# An antibody against a small Halalkalicoccus zinc finger protein

The target was a small CPxCG-related zinc finger protein from Halalkalicoccus, or possibly one domain of it. The site combined an arginine-rich helical stretch with neighbouring strands and loops, and the binder was an antibody Fv.

Target sequence: MTDVSCDGCSEEVRTALSRTVSLAVDGSDVDSQTLCPGCFADWIERYERRMQPDPAPSVEGIDFVE

Starting design: VH: QVQLQQWGAGLLKPSETLSLTCAVYGGGPGVYVYSWIRQPPGKGLEWIGEISQFRRTNYNPSLKSRVTISVDTSKNQFSLKLSSVTAADTAVYYCARAELHLITFIMDNWGQGTLVTVSS VL: DVVMTQSPLSLPVTPGEPASISCRSSQSLLGASGASFLDWYLQKPGQSPQLLIYLASRRFSGVPDRFSGSGSGTDFTLKISRVEAEDVGVYYCMQDNQYPLTFGQGTKVEIK

Predicted starting complex, target first:
Amino acid sequence: MTDVSCDGCSEEVRTALSRTVSLAVDGSDVDSQTLCPGCFADWIERYERRMQPDPAPSVEGIDFVE
Amino acid sequence: QVQLQQWGAGLLKPSETLSLTCAVYGGGPGVYVYSWIRQPPGKGLEWIGEISQFRRTNYNPSLKSRVTISVDTSKNQFSLKLSSVTAADTAVYYCARAELHLITFIMDNWGQGTLVTVSS
Amino acid sequence: DVVMTQSPLSLPVTPGEPASISCRSSQSLLGASGASFLDWYLQKPGQSPQLLIYLASRRFSGVPDRFSGSGSGTDFTLKISRVEAEDVGVYYCMQDNQYPLTFGQGTKVEIK
Repeated sequence: MTDVSCDGCSEEVRTALSRTVSLAVDGSDVDSQTLCPGCFADWIERYERRMQPDPAPSVEGIDFVE
Repeated sequence: QVQLQQWGAGLLKPSETLSLTCAVYGGGPGVYVYSWIRQPPGKGLEWIGEISQFRRTNYNPSLKSRVTISVDTSKNQFSLKLSSVTAADTAVYYCARAELHLITFIMDNWGQGTLVTVSS
Repeated sequence: DVVMTQSPLSLPVTPGEPASISCRSSQSLLGASGASFLDWYLQKPGQSPQLLIYLASRRFSGVPDRFSGSGSGTDFTLKISRVEAEDVGVYYCMQDNQYPLTFGQGTKVEIK
């Protein structure tokens, strides 16, 4: 079994415990990282609380996007 | 190099709606959150709220009933509206942008600030 | 709300001397990674705030190495090893662990 370095904290983590996360925005790769469990959890929580869209307002399907 | 420029009316009467816009110049693709922060004259910083590029909003509960933050990703602009202003809303208002990168999420780019004065 | 308490609120310093600013949070700022979600900002006179330190101890790009952050959980310190004239301004800690994001009251550093 091999170890990999966590891109978030630089600690060694066993490959089976690591996860690779890749992100593209509008077809451009902006991030690709291998994370240990702690950094993965922090990243997901911080991403979800900021990026999960709110439901659209009840104005007949009109989004509040300016 | 990323630059934020902000504008809007600087003098309001009580009960009016404060309206500010911030434009983002430069930079590239990324995962961004757009924030507003204010600072009453001679006082500390208060976070007003934020909106992500996916339109998730998070507002300071102290202001939530009066605040709307919006984003127009096609223009790289975001805005603040604060309704029913009083003299207590007199402050310098700052826009800021943060990028989510790994576990880091920091407001590293700020606008120049706009003094908004609410007359009595 | 997480209350952030700074001390001192006013810090007159002699150029070349060290300076130390304390920040305490009413709740733990630890994440699952063991990181503390605490940032330090400097607002120089007449300017917008600028980031100095993130994740309690990481210097932001371009920040001189005379600035260092330390601490974990609820107790944090910003140190300037040798204060320079350009370091004057108001220093703020800010937590980004829970909404709403909250700042300390600020510590005004000035040359005496």

All structures and binding outcomes here were computed predictions, untested by experiment.

Antibody residues carry HC for heavy chain or LC for light chain, numbered sequentially along each, and residues without a prefix belong to the target. Each variant was built on, and compared with, the best design so far: the incumbent.

## Around Arg50 and Met51

The first variant put leucine in place of HC Arg55, which grazed Asp54, and lysine in place of LC Tyr99, which lay against Arg49 and Arg50 and hydrogen-bonded to the latter. Predicted binding was about the same, so the starting design stayed. The leucine remained peripheral, while the lysine touched Arg50 despite their like charges. The pairing left their individual effects unknown.

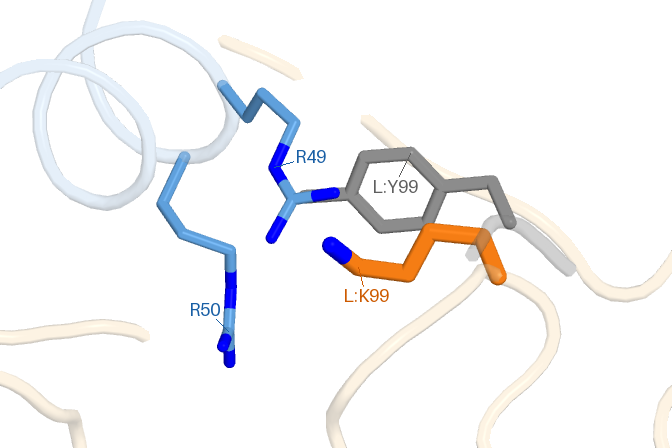
Lysine in place of LC Tyr99 beside target Arg49 and Arg50, with the old side chain gray, the new one orange and target residues blue. Here and below, any dashes link polar atoms that lie close in one sampled model; a bond that most other predictions lack is treated as absent in the text.

Next came histidine in place of HC Phe105, whose ring rested on Arg50. This came out level in the prediction and was not kept. Histidine hydrogen-bonded to Arg50 and touched Arg46, but HC Ile103 lost Cys39 and Trp43, so gains and losses may have cancelled.

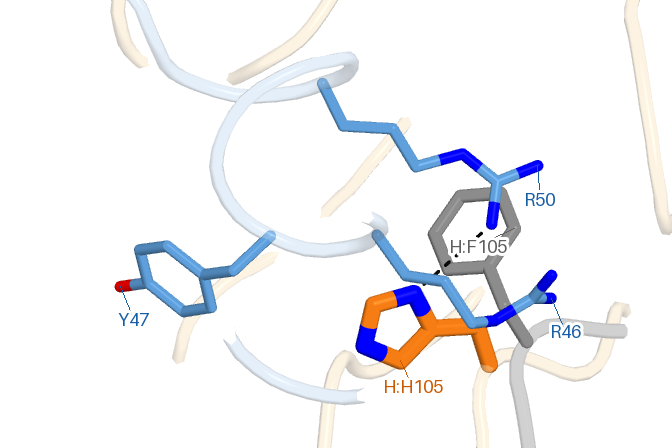
Histidine in place of HC Phe105, with target Arg46, Tyr47 and Arg50.

HC Ser52 touched Met51 and hydrogen-bonded to the backbone of Arg50. With tryptophan in its place, the design was expected to be a weaker binder and was dropped. The tryptophan could not be placed reliably, so any explanation was tentative, but a large ring may not have fitted so close to the target's backbone.

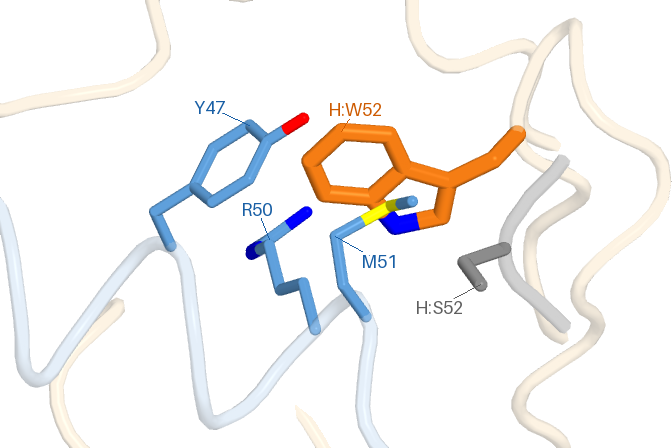
Tryptophan in place of HC Ser52, with target Tyr47, Arg50 and Met51.

## The aspartates at 42 and 54

One variant carried aspartate in place of LC Ser33, which met Gly38 and Cys39 and hydrogen-bonded to Asp42 through both backbone and side chain. The replacement was predicted to weaken binding and was discarded. The backbone bond survived, but a hydroxyl donor had become a negative charge beside Asp42, and repulsion was the likely cost.

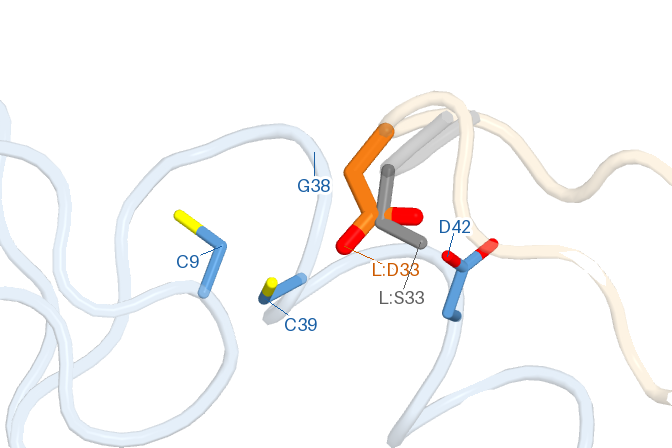
Aspartate in place of LC Ser33, with target Cys9, Gly38, Cys39 and Asp42.

Isoleucine in place of HC Thr57 altered a residue that hydrogen-bonded to Asp54. The prediction hardly moved, and threonine stayed. Isoleucine only brushed Asp54, suggesting that this outlying bond was worth little, though new contacts elsewhere may have compensated.

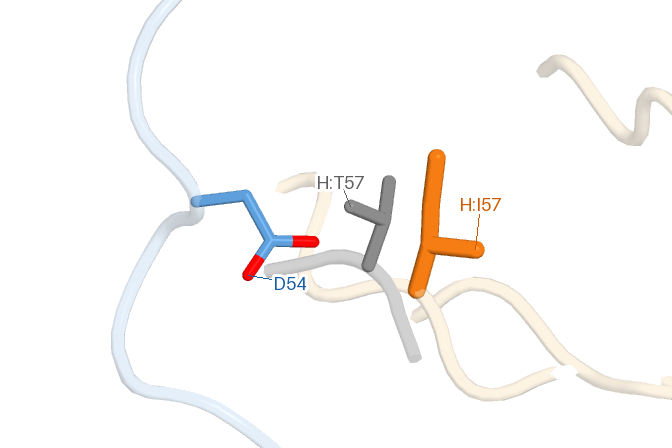
Isoleucine in place of HC Thr57, with target Asp54.

## CDR-L3 and the arginines

Phenylalanine was then tried in place of LC Tyr99, the ring that contacted Arg49 and Arg50 and hydrogen-bonded to Arg50. This variant came out ahead in the prediction and became the incumbent. The ring kept both arginine contacts without the hydrogen bond. A partly buried hydroxyl must repay the cost of shedding water, and perhaps this one had not.

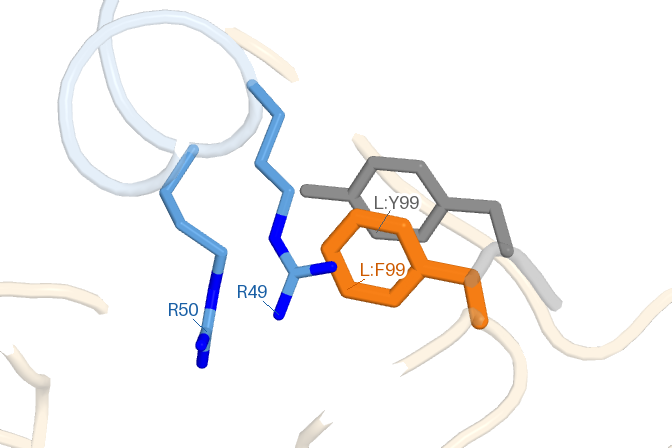
Phenylalanine in place of LC Tyr99, with target Arg49 and Arg50.

The next variant combined proline in place of HC Tyr32, at the fringe of Met51, with serine in place of LC Asp96, which formed salt bridges with Arg46, Arg49 and Arg50. It was expected to bind about as well as the incumbent, and neither replacement was kept. Proline stayed marginal, and serine retained only a backbone bond to Arg49. LC Asn97 gained a hydrogen bond to Arg46, but the contacts did not fully explain why losing the salt bridges seemed so cheap.

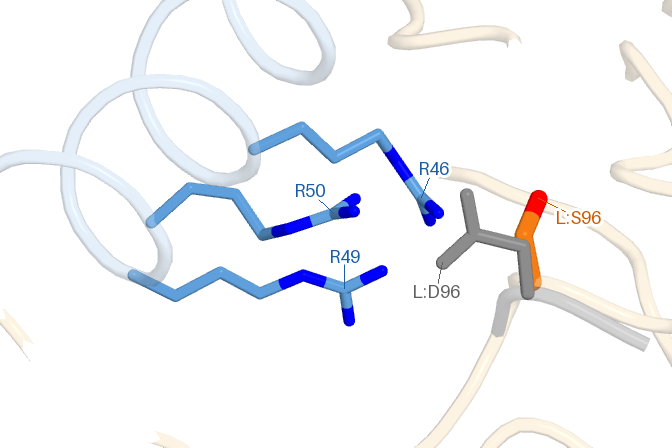
Serine in place of LC Asp96, with target Arg46, Arg49 and Arg50.

## The strands and the helical face

HC Leu102 made a backbone hydrogen bond to Gln33, while LC Phe37 lay against Asp42 and Arg46. Tryptophan went in place of the leucine and tyrosine in place of the phenylalanine. Together they left predicted binding essentially unchanged and were set aside. Tryptophan kept the backbone bond and reached Asp7, and tyrosine added a hydrogen bond to Asp42. Contacts with Tyr47 and Gly38 were lost elsewhere, possibly offsetting these.

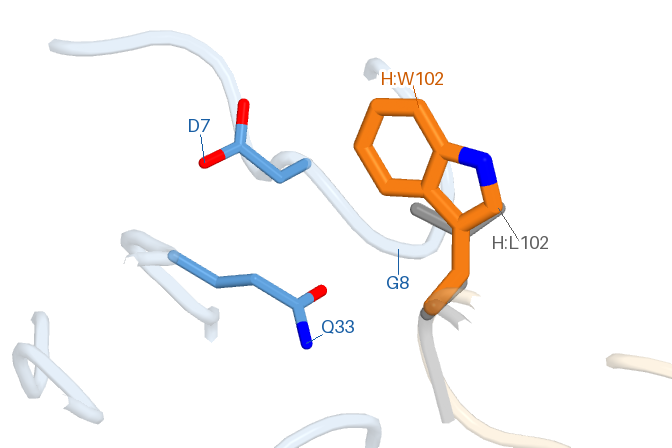
Tryptophan in place of HC Leu102, with target Asp7, Gly8 and Gln33.

Leucine in place of HC Val31 enlarged a side chain nestled among Leu23, Tyr47 and Met51. It finished even in the prediction, so valine remained. Leucine touched the same partners, suggesting that either aliphatic residue suited this hydrophobic patch.

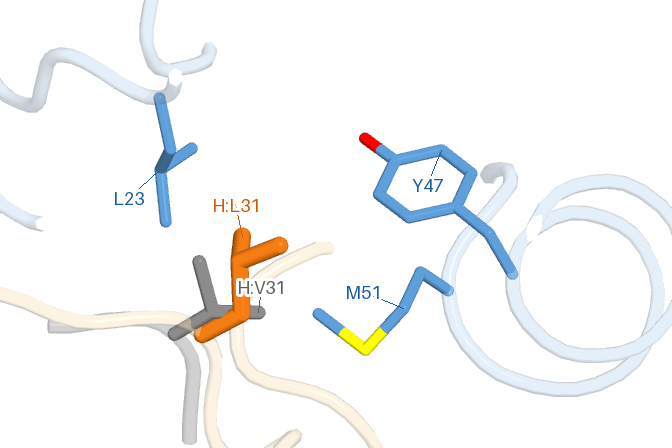
Leucine in place of HC Val31, with target Leu23, Tyr47 and Met51.

Another variant had tyrosine in place of HC Ser52, which in this incumbent touched Met51. It was expected to be a far weaker binder and was rejected. Tyrosine lay against Arg50 and Met51, but HC Val31 and HC Phe54 both lost Met51, and HC Pro29 lost Ser28. The ring probably crowded its neighbours off the target, in keeping with the earlier tryptophan result.

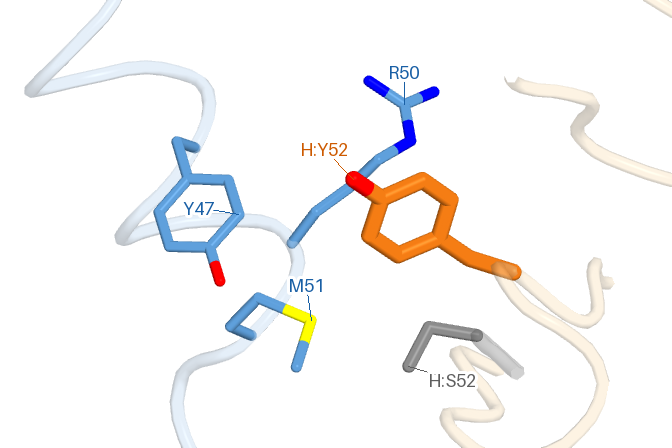
Tyrosine in place of HC Ser52, with target Tyr47, Arg50 and Met51.

Glycine in place of HC Leu102 removed the side chain of the residue whose backbone bonded to Gln33. This was predicted to strengthen binding, giving a new incumbent. The backbone bond persisted, and at Arg46 a hydrogen bond from LC Asn97 appeared as the salt bridge from LC Asp96 disappeared. Shedding bulk may have let CDR-H3 settle more comfortably, although the contacts did not establish that.

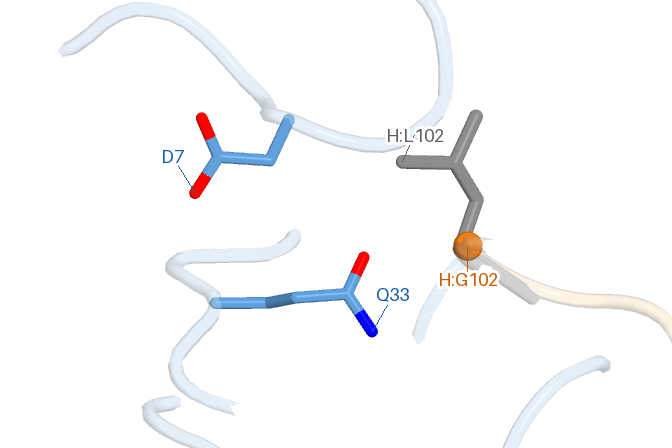
Glycine in place of HC Leu102, with target Asp7 and Gln33.

Then came isoleucine in place of HC Val31, now touching Tyr47 and Met51, together with tyrosine in place of LC Ala32, which met Gly38 and bonded through its backbone to Asp42. The pair made no clear difference to predicted binding and was not retained. Isoleucine added Leu23 and Val30, while tyrosine kept the backbone bond and spread over Ala41 and Asp42. Both positions apparently had room, but covering more surface brought no net reward.

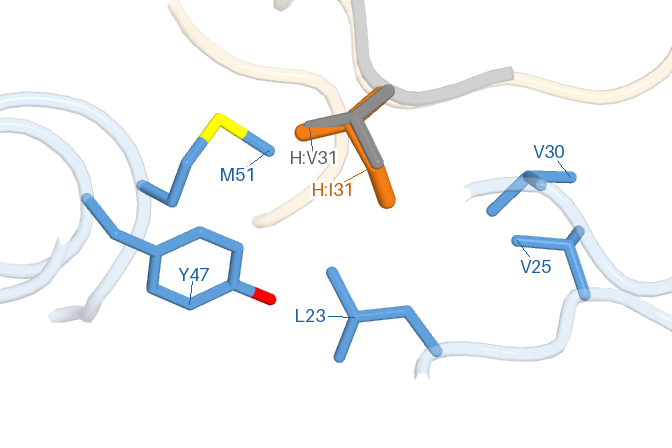
Isoleucine in place of HC Val31, with target Leu23, Val25, Val30, Tyr47 and Met51.

## The flanks of the site

HC Arg56 stretched along Arg49 to Gln52 and hydrogen-bonded to the backbones of Glu48, Arg49 and Gln52. A variant with glutamate in its place came out roughly level in the prediction, leaving the incumbent unchanged. Glutamate touched only Gln52. Meanwhile Arg46 exchanged its bond with LC Asn97 for one with HC Thr104 and regained the LC Asp96 salt bridge, which may have cushioned the loss.

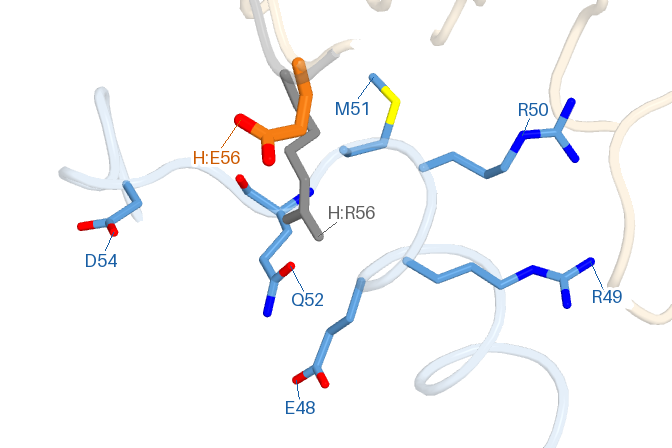
Glutamate in place of HC Arg56, with target Glu48, Arg49, Arg50, Met51, Gln52 and Asp54.

Phenylalanine in place of LC Gly31 added a ring where there had been only glancing contact with Asp42. The variant fell behind in the prediction and was dropped. The ring lay across Asp42, Glu45 and Arg46, and LC Asn97 lost its bond to Arg46. Shielding charged groups from water may have been costly, or the loop may have needed glycine's flexibility.

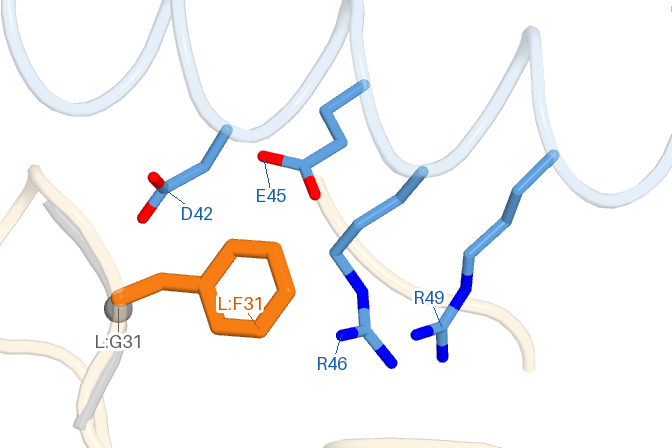
Phenylalanine in place of LC Gly31, with target Asp42, Glu45, Arg46 and Arg49.

With serine in place of HC Gly102, the backbone partner of Gln33, predicted binding held steady, and glycine stayed. Serine made the same bond and nothing else changed. Smallness therefore seemed more important here than glycine's special flexibility.

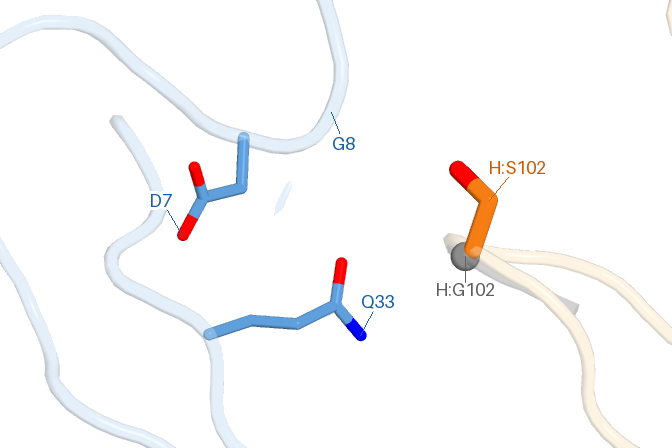
Serine in place of HC Gly102, with target Asp7, Gly8 and Gln33.

A further variant placed isoleucine in place of HC Phe54, which rested on Met51, and leucine in place of LC Ala35, which had no consistent target contact. It was expected to be a stronger binder and became the incumbent. Isoleucine touched Pro53 as well as Met51, leucine reached Cys9, and HC Ser52 regained its bond to the Arg50 backbone. Added hydrophobic contact on opposite flanks was a plausible reason, but neither replacement could be credited alone.

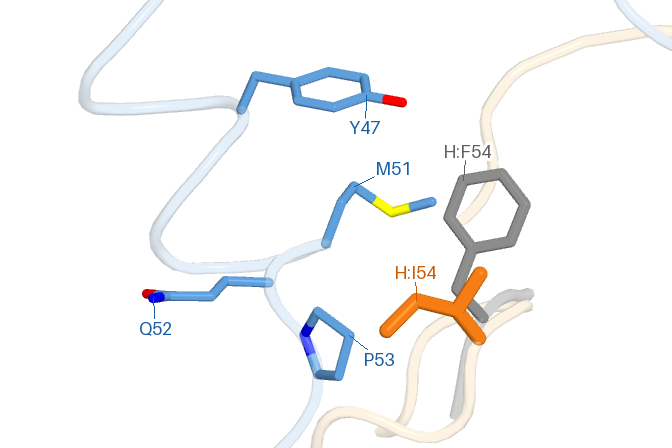
Isoleucine in place of HC Phe54, with target Tyr47, Met51, Gln52 and Pro53.

## The resulting complex

That design was the best overall, carrying HC Ile54, HC Gly102, LC Leu35 and LC Phe99. It came out far ahead of the start in the prediction, with moderate confidence in its modelled interface.

Final design: VH: QVQLQQWGAGLLKPSETLSLTCAVYGGGPGVYVYSWIRQPPGKGLEWIGEISQIRRTNYNPSLKSRVTISVDTSKNQFSLKLSSVTAADTAVYYCARAELHGITFIMDNWGQGTLVTVSS VL: DVVMTQSPLSLPVTPGEPASISCRSSQSLLGASGLSFLDWYLQKPGQSPQLLIYLASRRFSGVPDRFSGSGSGTDFTLKISRVEAEDVGVYYCMQDNQFPLTFGQGTKVEIK

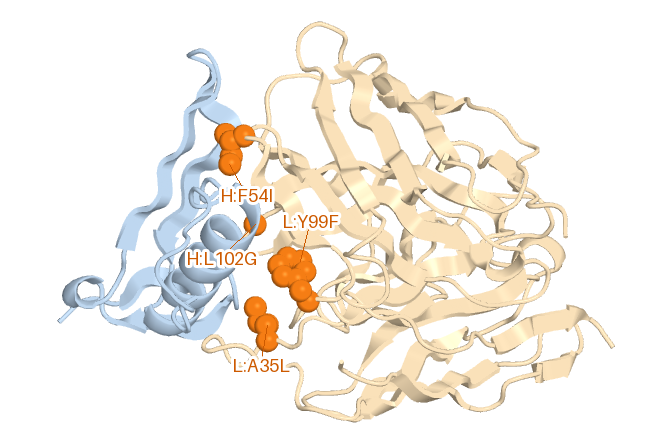
The whole final complex, with the target pale blue, the binder pale orange and side chains that differ from the start as orange spheres.

## What the target wanted

The modelled interface centred on Arg46, Arg49 and Arg50, met by the acidic HC Glu50 and LC Asp96 and by rings at HC 105, LC 37 and LC 99. The predictions favored phenylalanine over tyrosine at LC 99, while the LC Asp96 charge and the long reach of HC Arg56 appeared negotiable.

Aliphatic side chains suited the hydrophobic surfaces: HC Val31 at Tyr47 and Met51, HC Leu100 and HC Ile103 around Trp43, and, as a pair, HC Ile54 and LC Leu35 on the flanks. Small residues were favored where the antibody approached closely, with serine at HC 52, glycine or serine at HC 102, and serine at LC 33 to bond with Asp42.

The predictions argued against large rings at HC 52, phenylalanine at LC 31 and a negative charge at LC 33. Extra contacts alone were no reliable guide to stronger predicted binding.